Substitutions in a minibinder directed at the epoxyqueuosine reductase QueH

The surface that the binder covered on QueH, a bacterial epoxyqueuosine reductase, was made mostly of loops. It mixed acidic and basic side chains with a few nonpolar features, among them a proline and a tryptophan.

Target sequence: MKKKFQLEVPGGATRVLLHTCCAPCSSAIIECLMQNGITPVIFYFNPNIYPEEEYIIRKEECSRYARSLGLEIVDGDYDHEEWRCRMKGMEQEPERGGRCLRCFKMRLLETARYAHEHGFGVIATTLASSRWKSLEQIEEAGRYACEKYPDVTYWKQNWRKGGLSERRISIIKEYQFYNQQYCGCEFSMRKEE

The binder was a 63-residue minibinder with two helices and a short C-terminal tail.

Starting binder sequence: GPEDDDYDDEEDEYQDRIYKILLRIYYALRRELAKNGGKDPVLKYRLRIVQRIMDRLKRQMRQ

Computed backbone of the complex, before any changes:
């Protein structure tokens, strides 16, 4: 990317609460935000990740990366049983179906709640950097969350553009991030015969 | 501009469109199966096939 990727943050905010799903997905986004004078506070809330050992690995990687950049990271609750209860009846749905939408809603609602309680006017999510996940579902989840907390704005941004994918690859090599095999939820695991 | 990513974006958008079509088919079959009491073996088979195709397409797409 030869041009700087110009960001139009809602309301000219200089701090955003960034829901972060994993270190690889967040790495180039965080760098881009800081280059644009925007300080992310990392909000790690991913109760979907199973087993707990996988959750710990992914969280520790996000923590390591955030600390290397001098950034604050907030450790959200890990209650996978509550997540399972919320997903009941949707276990066999395909990815990008109803389960994924509900999962995104749960995670972004908690992000908006934290933002409201701690004076953040703007939230974003590294989920939107995924080439696989449905951007439409993520945007719907952001709208849902901010309907509950109208003082909080969900920042719609396609984080797959502007050379960020290439920069992400470079950062993954530099930090030797854990190679994730599934989105983290047990119902998205590969079903091999 | 964004044209530096055009070739990758075009492939991603094509695969995304195909996956969305498969999702529509999946849920249409689910609705038909529900109308028939959830037991129609032909509809169950078609659901399984659609889901297998979706799983293969998922493997081709990046996370």
């Amino acid at each position: 990317m030869k041009k700087k990727f110009q960001l139009e943050v809602p309301g000219g905010a200089t701090r955003v609460l960034l829901h972060t799903c994993c270190a690889p997905c967040s790495s180039a986004i965080i760098e881009c935000l800081m280059q644009n004078g925007i300080t992310p506070v990392i909000f790690y809330f991913n109760p979907n990740i199973y087993p707990e050992e996988e959750y710990i690995i992914r969280k520790e990687e996000c923590s390591r990366y955030a600390r290397s950049l001098g950034l604050e990271i907030v450790d959200g609750d890990y209650d996978h049983e509550e997540w399972r209860c919320r997903m009941k009846g949707m276990e066999q749905e395909p990815e990008r179906g109803g389960r994924c939408l509900r999962c995104f809603k749960m995670r972004l609602l908690e992000t908006a709640r934290y933002a409201h309680e701690h004076g953040f006017g703007v939230i974003a999510t590294t989920l939107a950097s995924s080439r696989w996940k449905s951007l439409e579902q993520i945007e719907e989840a952001g709208r849902y969350a901010c309907e509950k907390y109208p003082d909080v704005t969900y920042w719609k941004q396609n984080w797959r553009k502007g050379g960020l994918s290439e920069r992400r690859i470079s950062i993954i090599k530099e930090y030797q991030f854990y190679n994730q095999q599934y989105c983290g939820c047990e119902f998205s695991m590969r079903k091999e015969e | 501009g964004p044209e530096d990513d055009d070739y990758d974006d075009e492939e991603d958008e094509y695969q995304d469109r195909i996956y969305k079509i498969l999702l529509r088919i999946y849920y249409a079959l689910r609705r038909e199966l529900a109308k028939n009491g959830g037991k129609d073996p032909v509809l169950k088979y078609r659901l399984r096939i659609v889901q297998r195709i979706m799983d293969r397409l998922k493997r081709q797409m990046r996370q």

At the outset, the binder's first helix formed salt bridges from D9, D12, D16 and K20 to target K161, R131, R96 and E136, respectively. Further along, binder Y19, L23, Y26 and Y27 met the target stretch from E93 to G98. The second helix and tail brought M54, K58 and M61 against target P94, E95 and W132.

All structures were computed, and every statement about stronger or weaker binding came from a prediction for the modelled interface, not from a measurement. Each mutant was compared with its parent, the best design at that point.

1. Y26W, in the first helix, was expected to enhance affinity. The tyrosine had rested against target P94 alone, whereas the tryptophan lay across Q92, E93 and P94. The larger ring probably helped by covering more of this loop, whose proline offers a good surface for an aromatic side chain. This mutant became the parent.

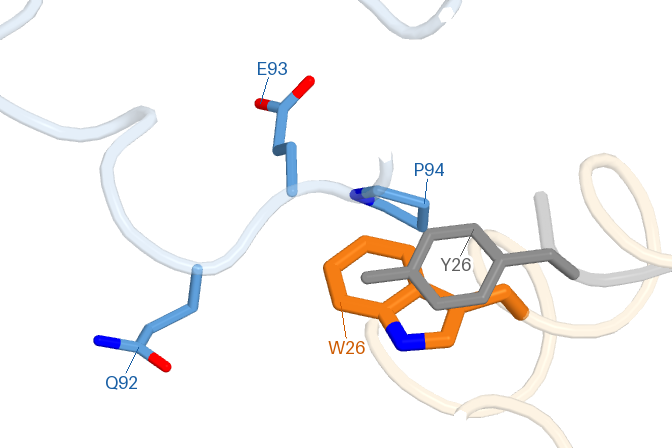
Binder Y26W beside target Q92, E93 and P94, with the old side chain in gray, the new one in orange and target residues in blue. In every panel, a dashed line is a polar contact in that particular model; the text follows the consensus of the predictions, so the two can differ.

2. D8E, early in the first helix, left predicted affinity about the same. The aspartate had lacked a lasting partner, while the longer glutamate reached target R131 to form a salt bridge. Elsewhere, binder Q51 met target P94, and binder D5 came near the like-charged target E166. That repulsion may have offset the gains, or an exposed salt bridge may have been worth little. The parent was retained.

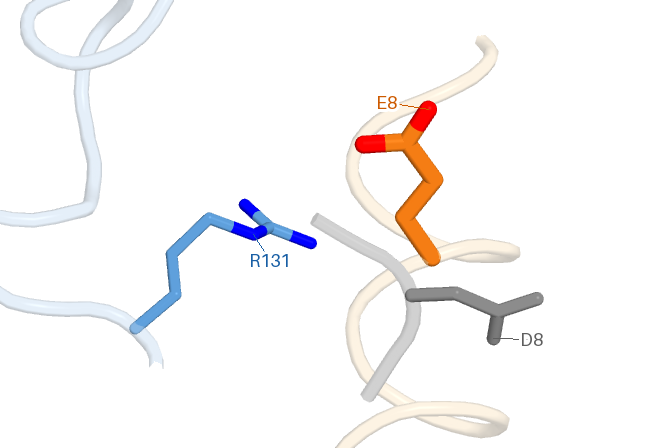
Binder D8E with target R131.

3. K20Y+R59A, with a substitution in each helix, was expected to be a weaker binder. K20 had paired with target E136; the tyrosine instead leaned on R96 and hydrogen-bonded to the backbone of W132. Alanine at binder position 59 gave up only a glancing contact with target E192, and the binder settled in a different position. Losing the salt bridge was a plausible cause, although neither substitution was tested alone. Both were discarded.

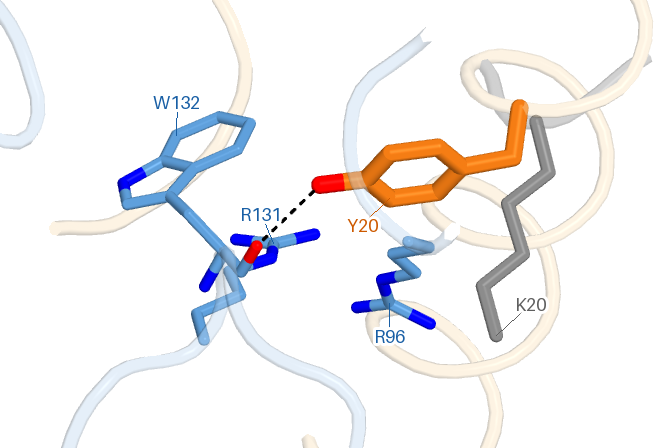
Binder K20Y with target R96, R131 and W132, the old binder superimposed on the new pose.

4. Q63P, at the end of the tail, made no appreciable difference to expected binding. Neither glutamine nor proline engaged the target consistently, which fitted the outcome. Q63 stayed.

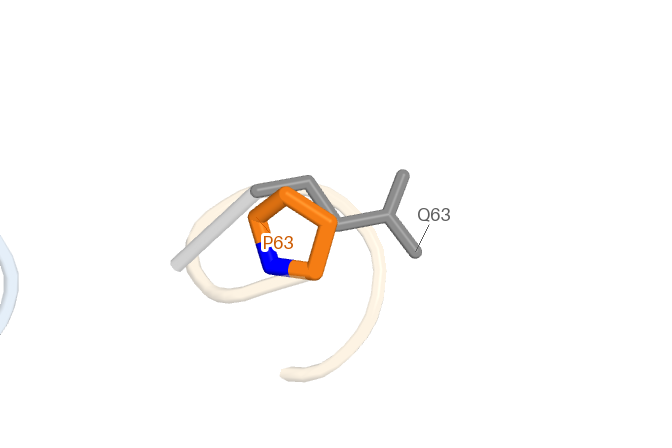
Binder Q63P, with no target residue near enough to be drawn.

5. L23A+R62L, in the first helix and tail, was expected to reduce affinity sharply. L23 had nestled against target P94, R96 and G97, contacts that alanine lost, while binder position 62 touched target W132 as either arginine or leucine. The binder also moved: its Y27 gained contact with target P94, but its R30 lost a salt bridge to E93. Poorer packing and the rearrangement may both have contributed, but the loss could not be assigned to one substitution. The parent stood.

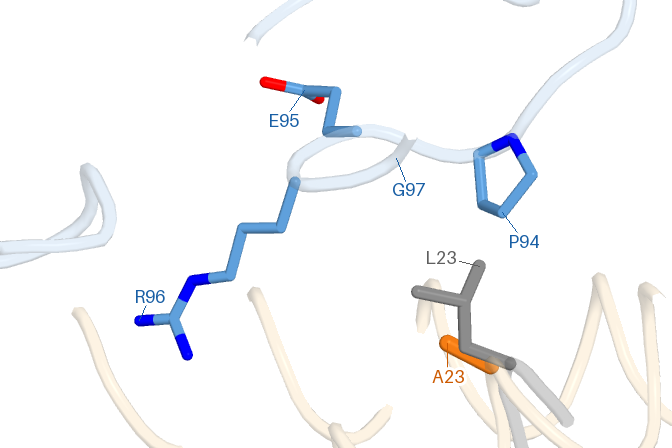
Binder L23A with target P94, E95, R96 and G97.

6. D55R+K58L, both in the second helix, gave what was expected to be a stronger binder. D55 had sat near the similarly charged target E192, which the arginine merely brushed. Leucine gave up the salt bridge from K58 to target E95 but lay against both E95 and W132. Binder D12 gained contact with target R131, including a backbone hydrogen bond, while binder Y19 and M61 left W132. Relief of repulsion, better nonpolar packing or both could have explained the gain. The pair was carried forward.

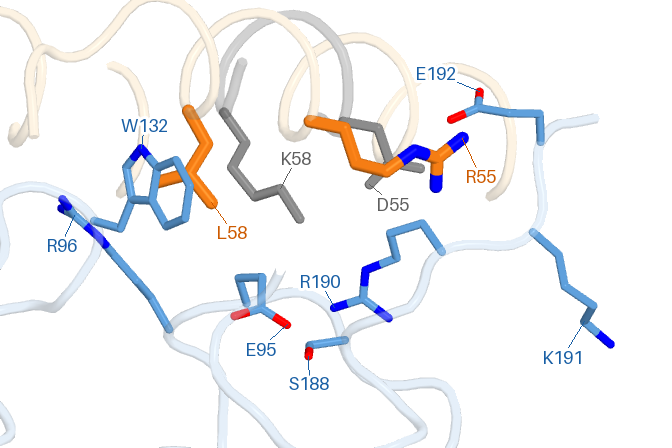
Binder D55R+K58L with target E95, R96, W132, S188, R190, K191 and E192.

7. With L23N, predicted affinity was essentially unchanged. The leucine's contacts with target P94, R96 and G97 gave way to a hydrogen bond from asparagine to the backbone of R96, and binder Y27 came against P94. These new contacts may have compensated, and a large nonpolar side chain seemed dispensable here. The parent kept L23.

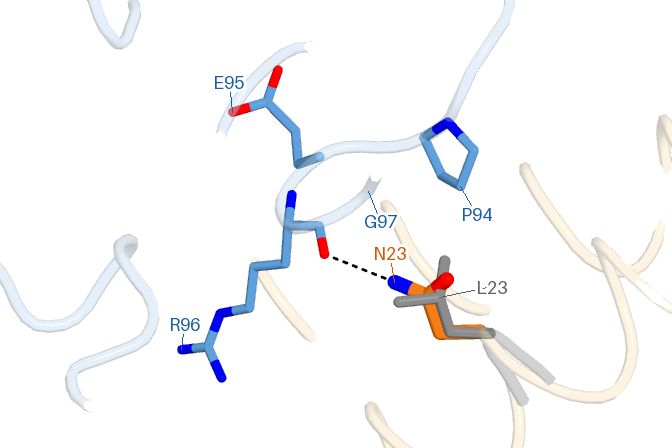
Binder L23N with target P94, E95, R96 and G97.

8. R30Y+Q51E, spanning both helices, was expected to bind about as well as the parent. The salt bridge from R30 to target E93 was replaced by a slight touch of tyrosine on Q92. Binder Q51 had contacted target P94 and hydrogen-bonded to the backbone of Q92, whereas glutamate lay against M189. The binder was repositioned, and the contacts did not explain why these losses cost so little. Neither substitution was kept.

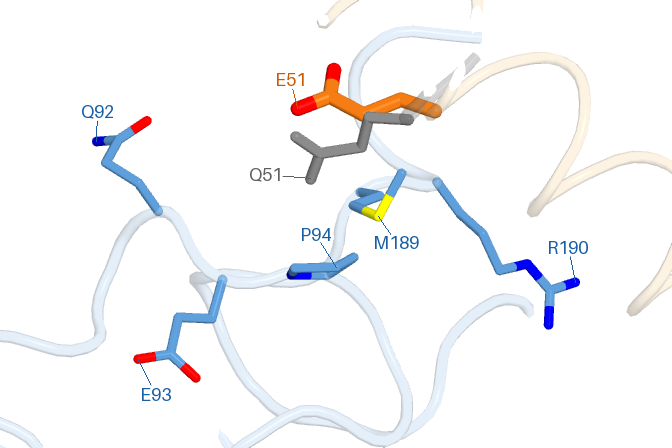
Binder Q51E with target Q92, E93, P94, M189 and R190.

9. W26Y+Q63E, which restored the original tyrosine and made the last side chain acidic, was expected to reduce affinity. Tyrosine kept contact with target P94 and hydrogen-bonded to the backbone of Q92, but lacked the tryptophan's spread over Q92 and E93. The glutamate lost a marginal contact with target R168. As the binder shifted, its D12 also lost the backbone hydrogen bond to target R131. Given the earlier result for Y26W alone, the smaller ring was the likelier cause. The parent remained in place.

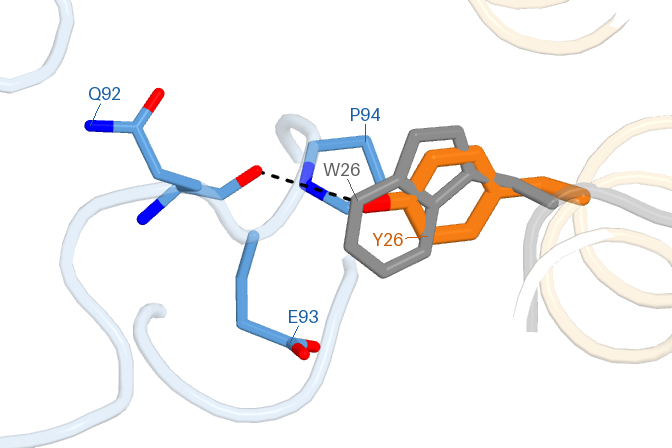
Binder W26Y with target Q92, E93 and P94.

10. For R30Y+R62P, in the first helix and tail, the expectation was a stronger binder. Tyrosine lost the salt bridge from R30 to target E93 and found no regular partner. R62 had made no lasting contact, but proline rested on target R131, and neighbouring binder M61 gained a backbone hydrogen bond to target W132. Proline restricts the backbone and may have steadied the tail there, although its effect was not isolated. Both substitutions entered the parent.

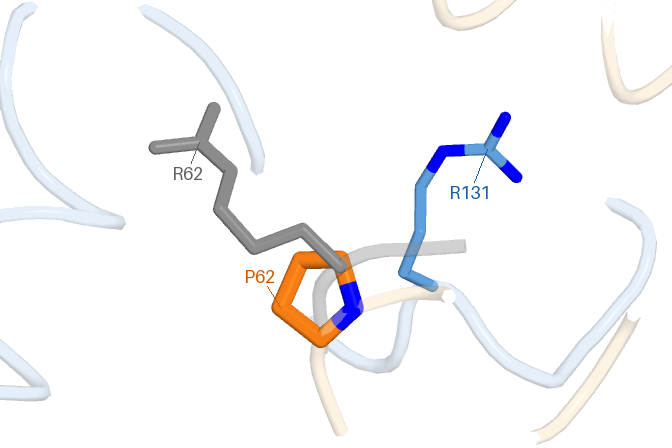
Binder R62P with target R131.

11. L23I+M54Q, altering both helices, was expected to be a weaker binder. Both positions still touched target P94, and isoleucine also reached R96, so the contacts offered no clear explanation. A polar glutamine may have suited the proline ring less well than methionine, or the β-branched isoleucine may have been less favorable in a helix. The pair was dropped.

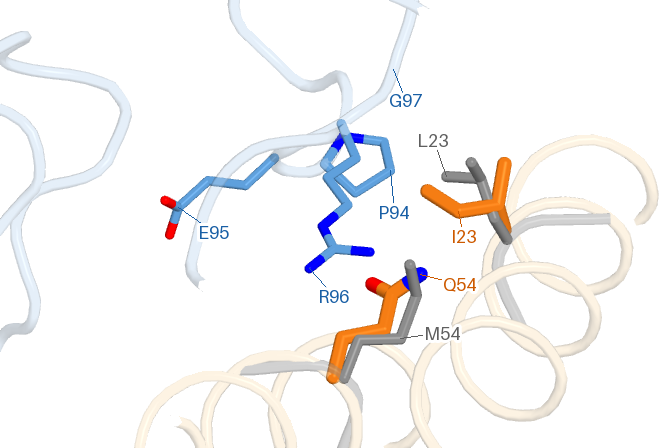
Binder L23I+M54Q with target P94, E95, R96 and G97.

12. L23S had little effect on expected affinity. Serine lost the leucine's contact with target P94, and binder Y27 again met that proline. Since so small a residue was tolerated, lost bulk alone seemed an unlikely explanation for the sharp predicted decline with L23A+R62L, though that mutant had a different parent. Leucine was retained.

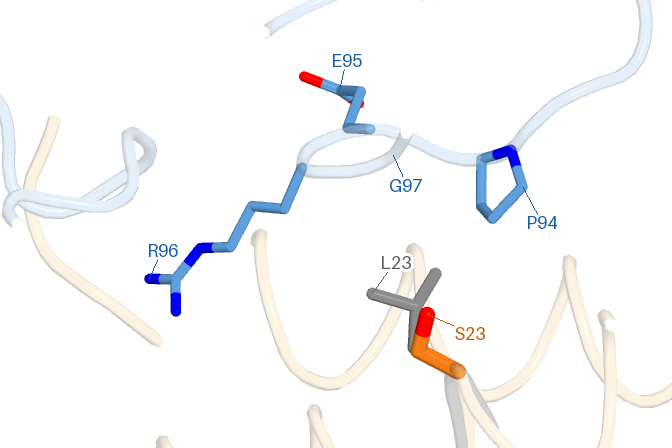
Binder L23S with target P94, E95, R96 and G97.

13. D5S+Q63P, at opposite ends of the binder, was expected neither to enhance nor to reduce affinity. D5 had hydrogen-bonded to the backbone of target G162, whereas serine only grazed E166. Binder position 63 now lay against target W132 and made a backbone hydrogen bond to R168, but did so with either side chain, which probably explained its tolerance. The parent was unchanged.

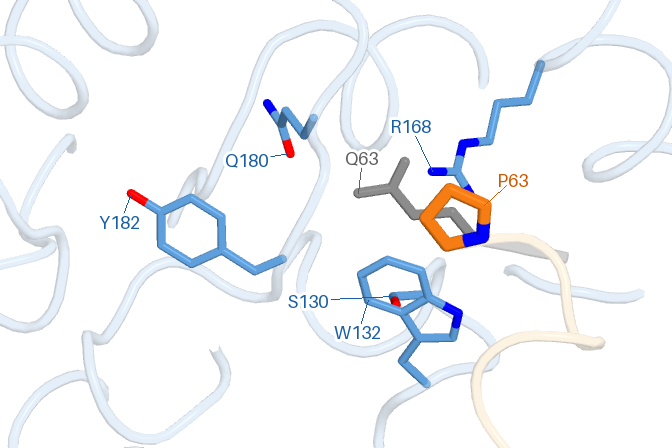
Binder Q63P with target S130, W132, R168, Q180 and Y182.

14. D16E, in the first helix, was predicted to be roughly neutral. Aspartate had bridged target R96 and R131, while glutamate paired with R96 alone, and binder D12 lost its backbone hydrogen bond to R131. Keeping a negative charge beside R96 may have been sufficient. D16 stayed.

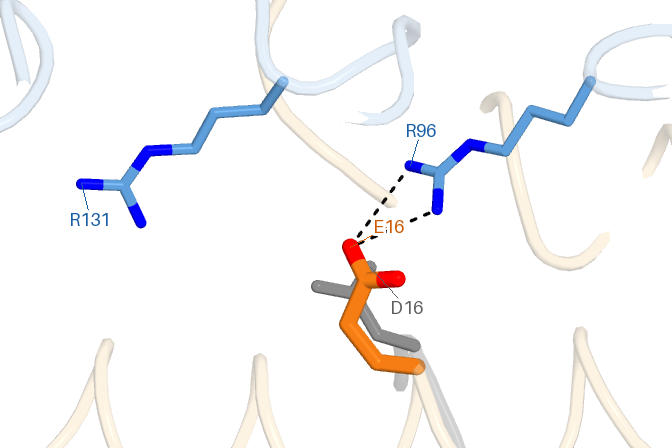
Binder D16E with target R96 and R131.

15. D12N+P62F, in the first helix and tail, was expected to reduce affinity. Asparagine still touched and hydrogen-bonded to target R131 but, being neutral, lost the salt bridge. Phenylalanine lay on target W132 instead of R131, while binder M61 lost its hydrogen bond to W132 and binder Q63 parted from W132 and R168. Either the missing charge or the rearranged tail could have been responsible, and neither substitution was adopted.

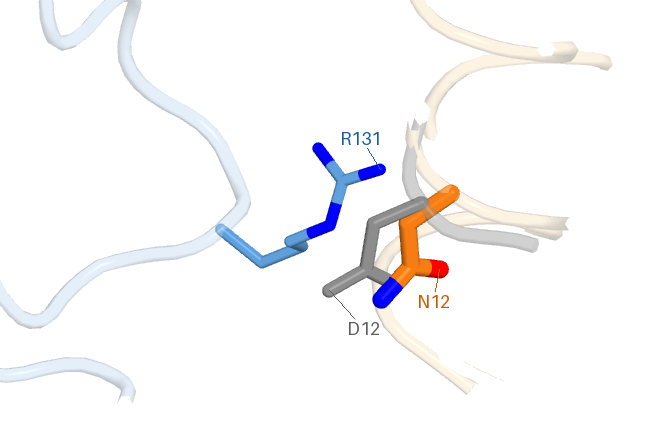
Binder D12N with target R131.

The best design overall was mutant 10, which carried Y26W+R30Y+D55R+K58L+R62P. It was expected to be a far stronger binder than the starting design, and its interface was predicted with confidence.

Final binder sequence: GPEDDDYDDEEDEYQDRIYKILLRIWYALYRELAKNGGKDPVLKYRLRIVQRIMRRLLRQMPQ

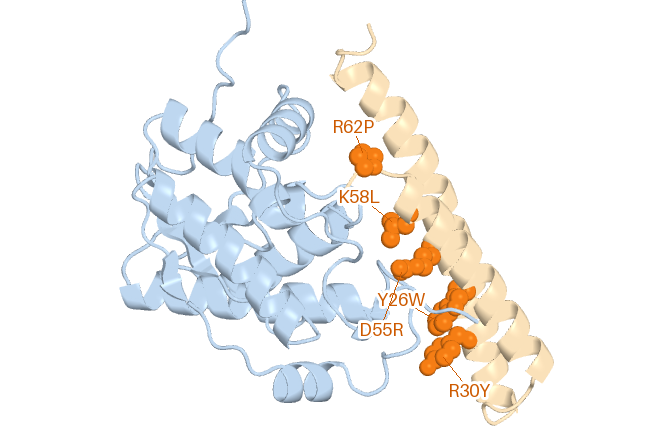
The whole final complex, with the target in pale blue, the binder in pale orange and side chains that differ from the start as orange spheres.

The predictions favored broad coverage of the target loop around P94. Tryptophan at binder position 26 was the only gain traced to a single substitution. Around it, binder Y19 and Y27 combined ring contacts with hydrogen bonds, though neither was varied, and M54 supplied a nonpolar contact. Position 23 accepted leucine, asparagine or serine.

Elsewhere, the favored binder matched the target's charges, with acidic residues at 9, 12 and 16 facing target K161, R131 and R96, lysine at 20 facing E136, and arginines at 55 and 59 facing E95. It also placed leucine at 58 against target E95 and W132, and proline at 62 against R131. Support for these choices came mostly from contacts and paired substitutions.

The predictions argued against mutants that removed the charge at binder position 12 or 20 or shrank the ring at 26, each tested alongside another substitution, and against L23I+M54Q and especially L23A+R62L. An extra salt bridge from position 8 brought no expected benefit.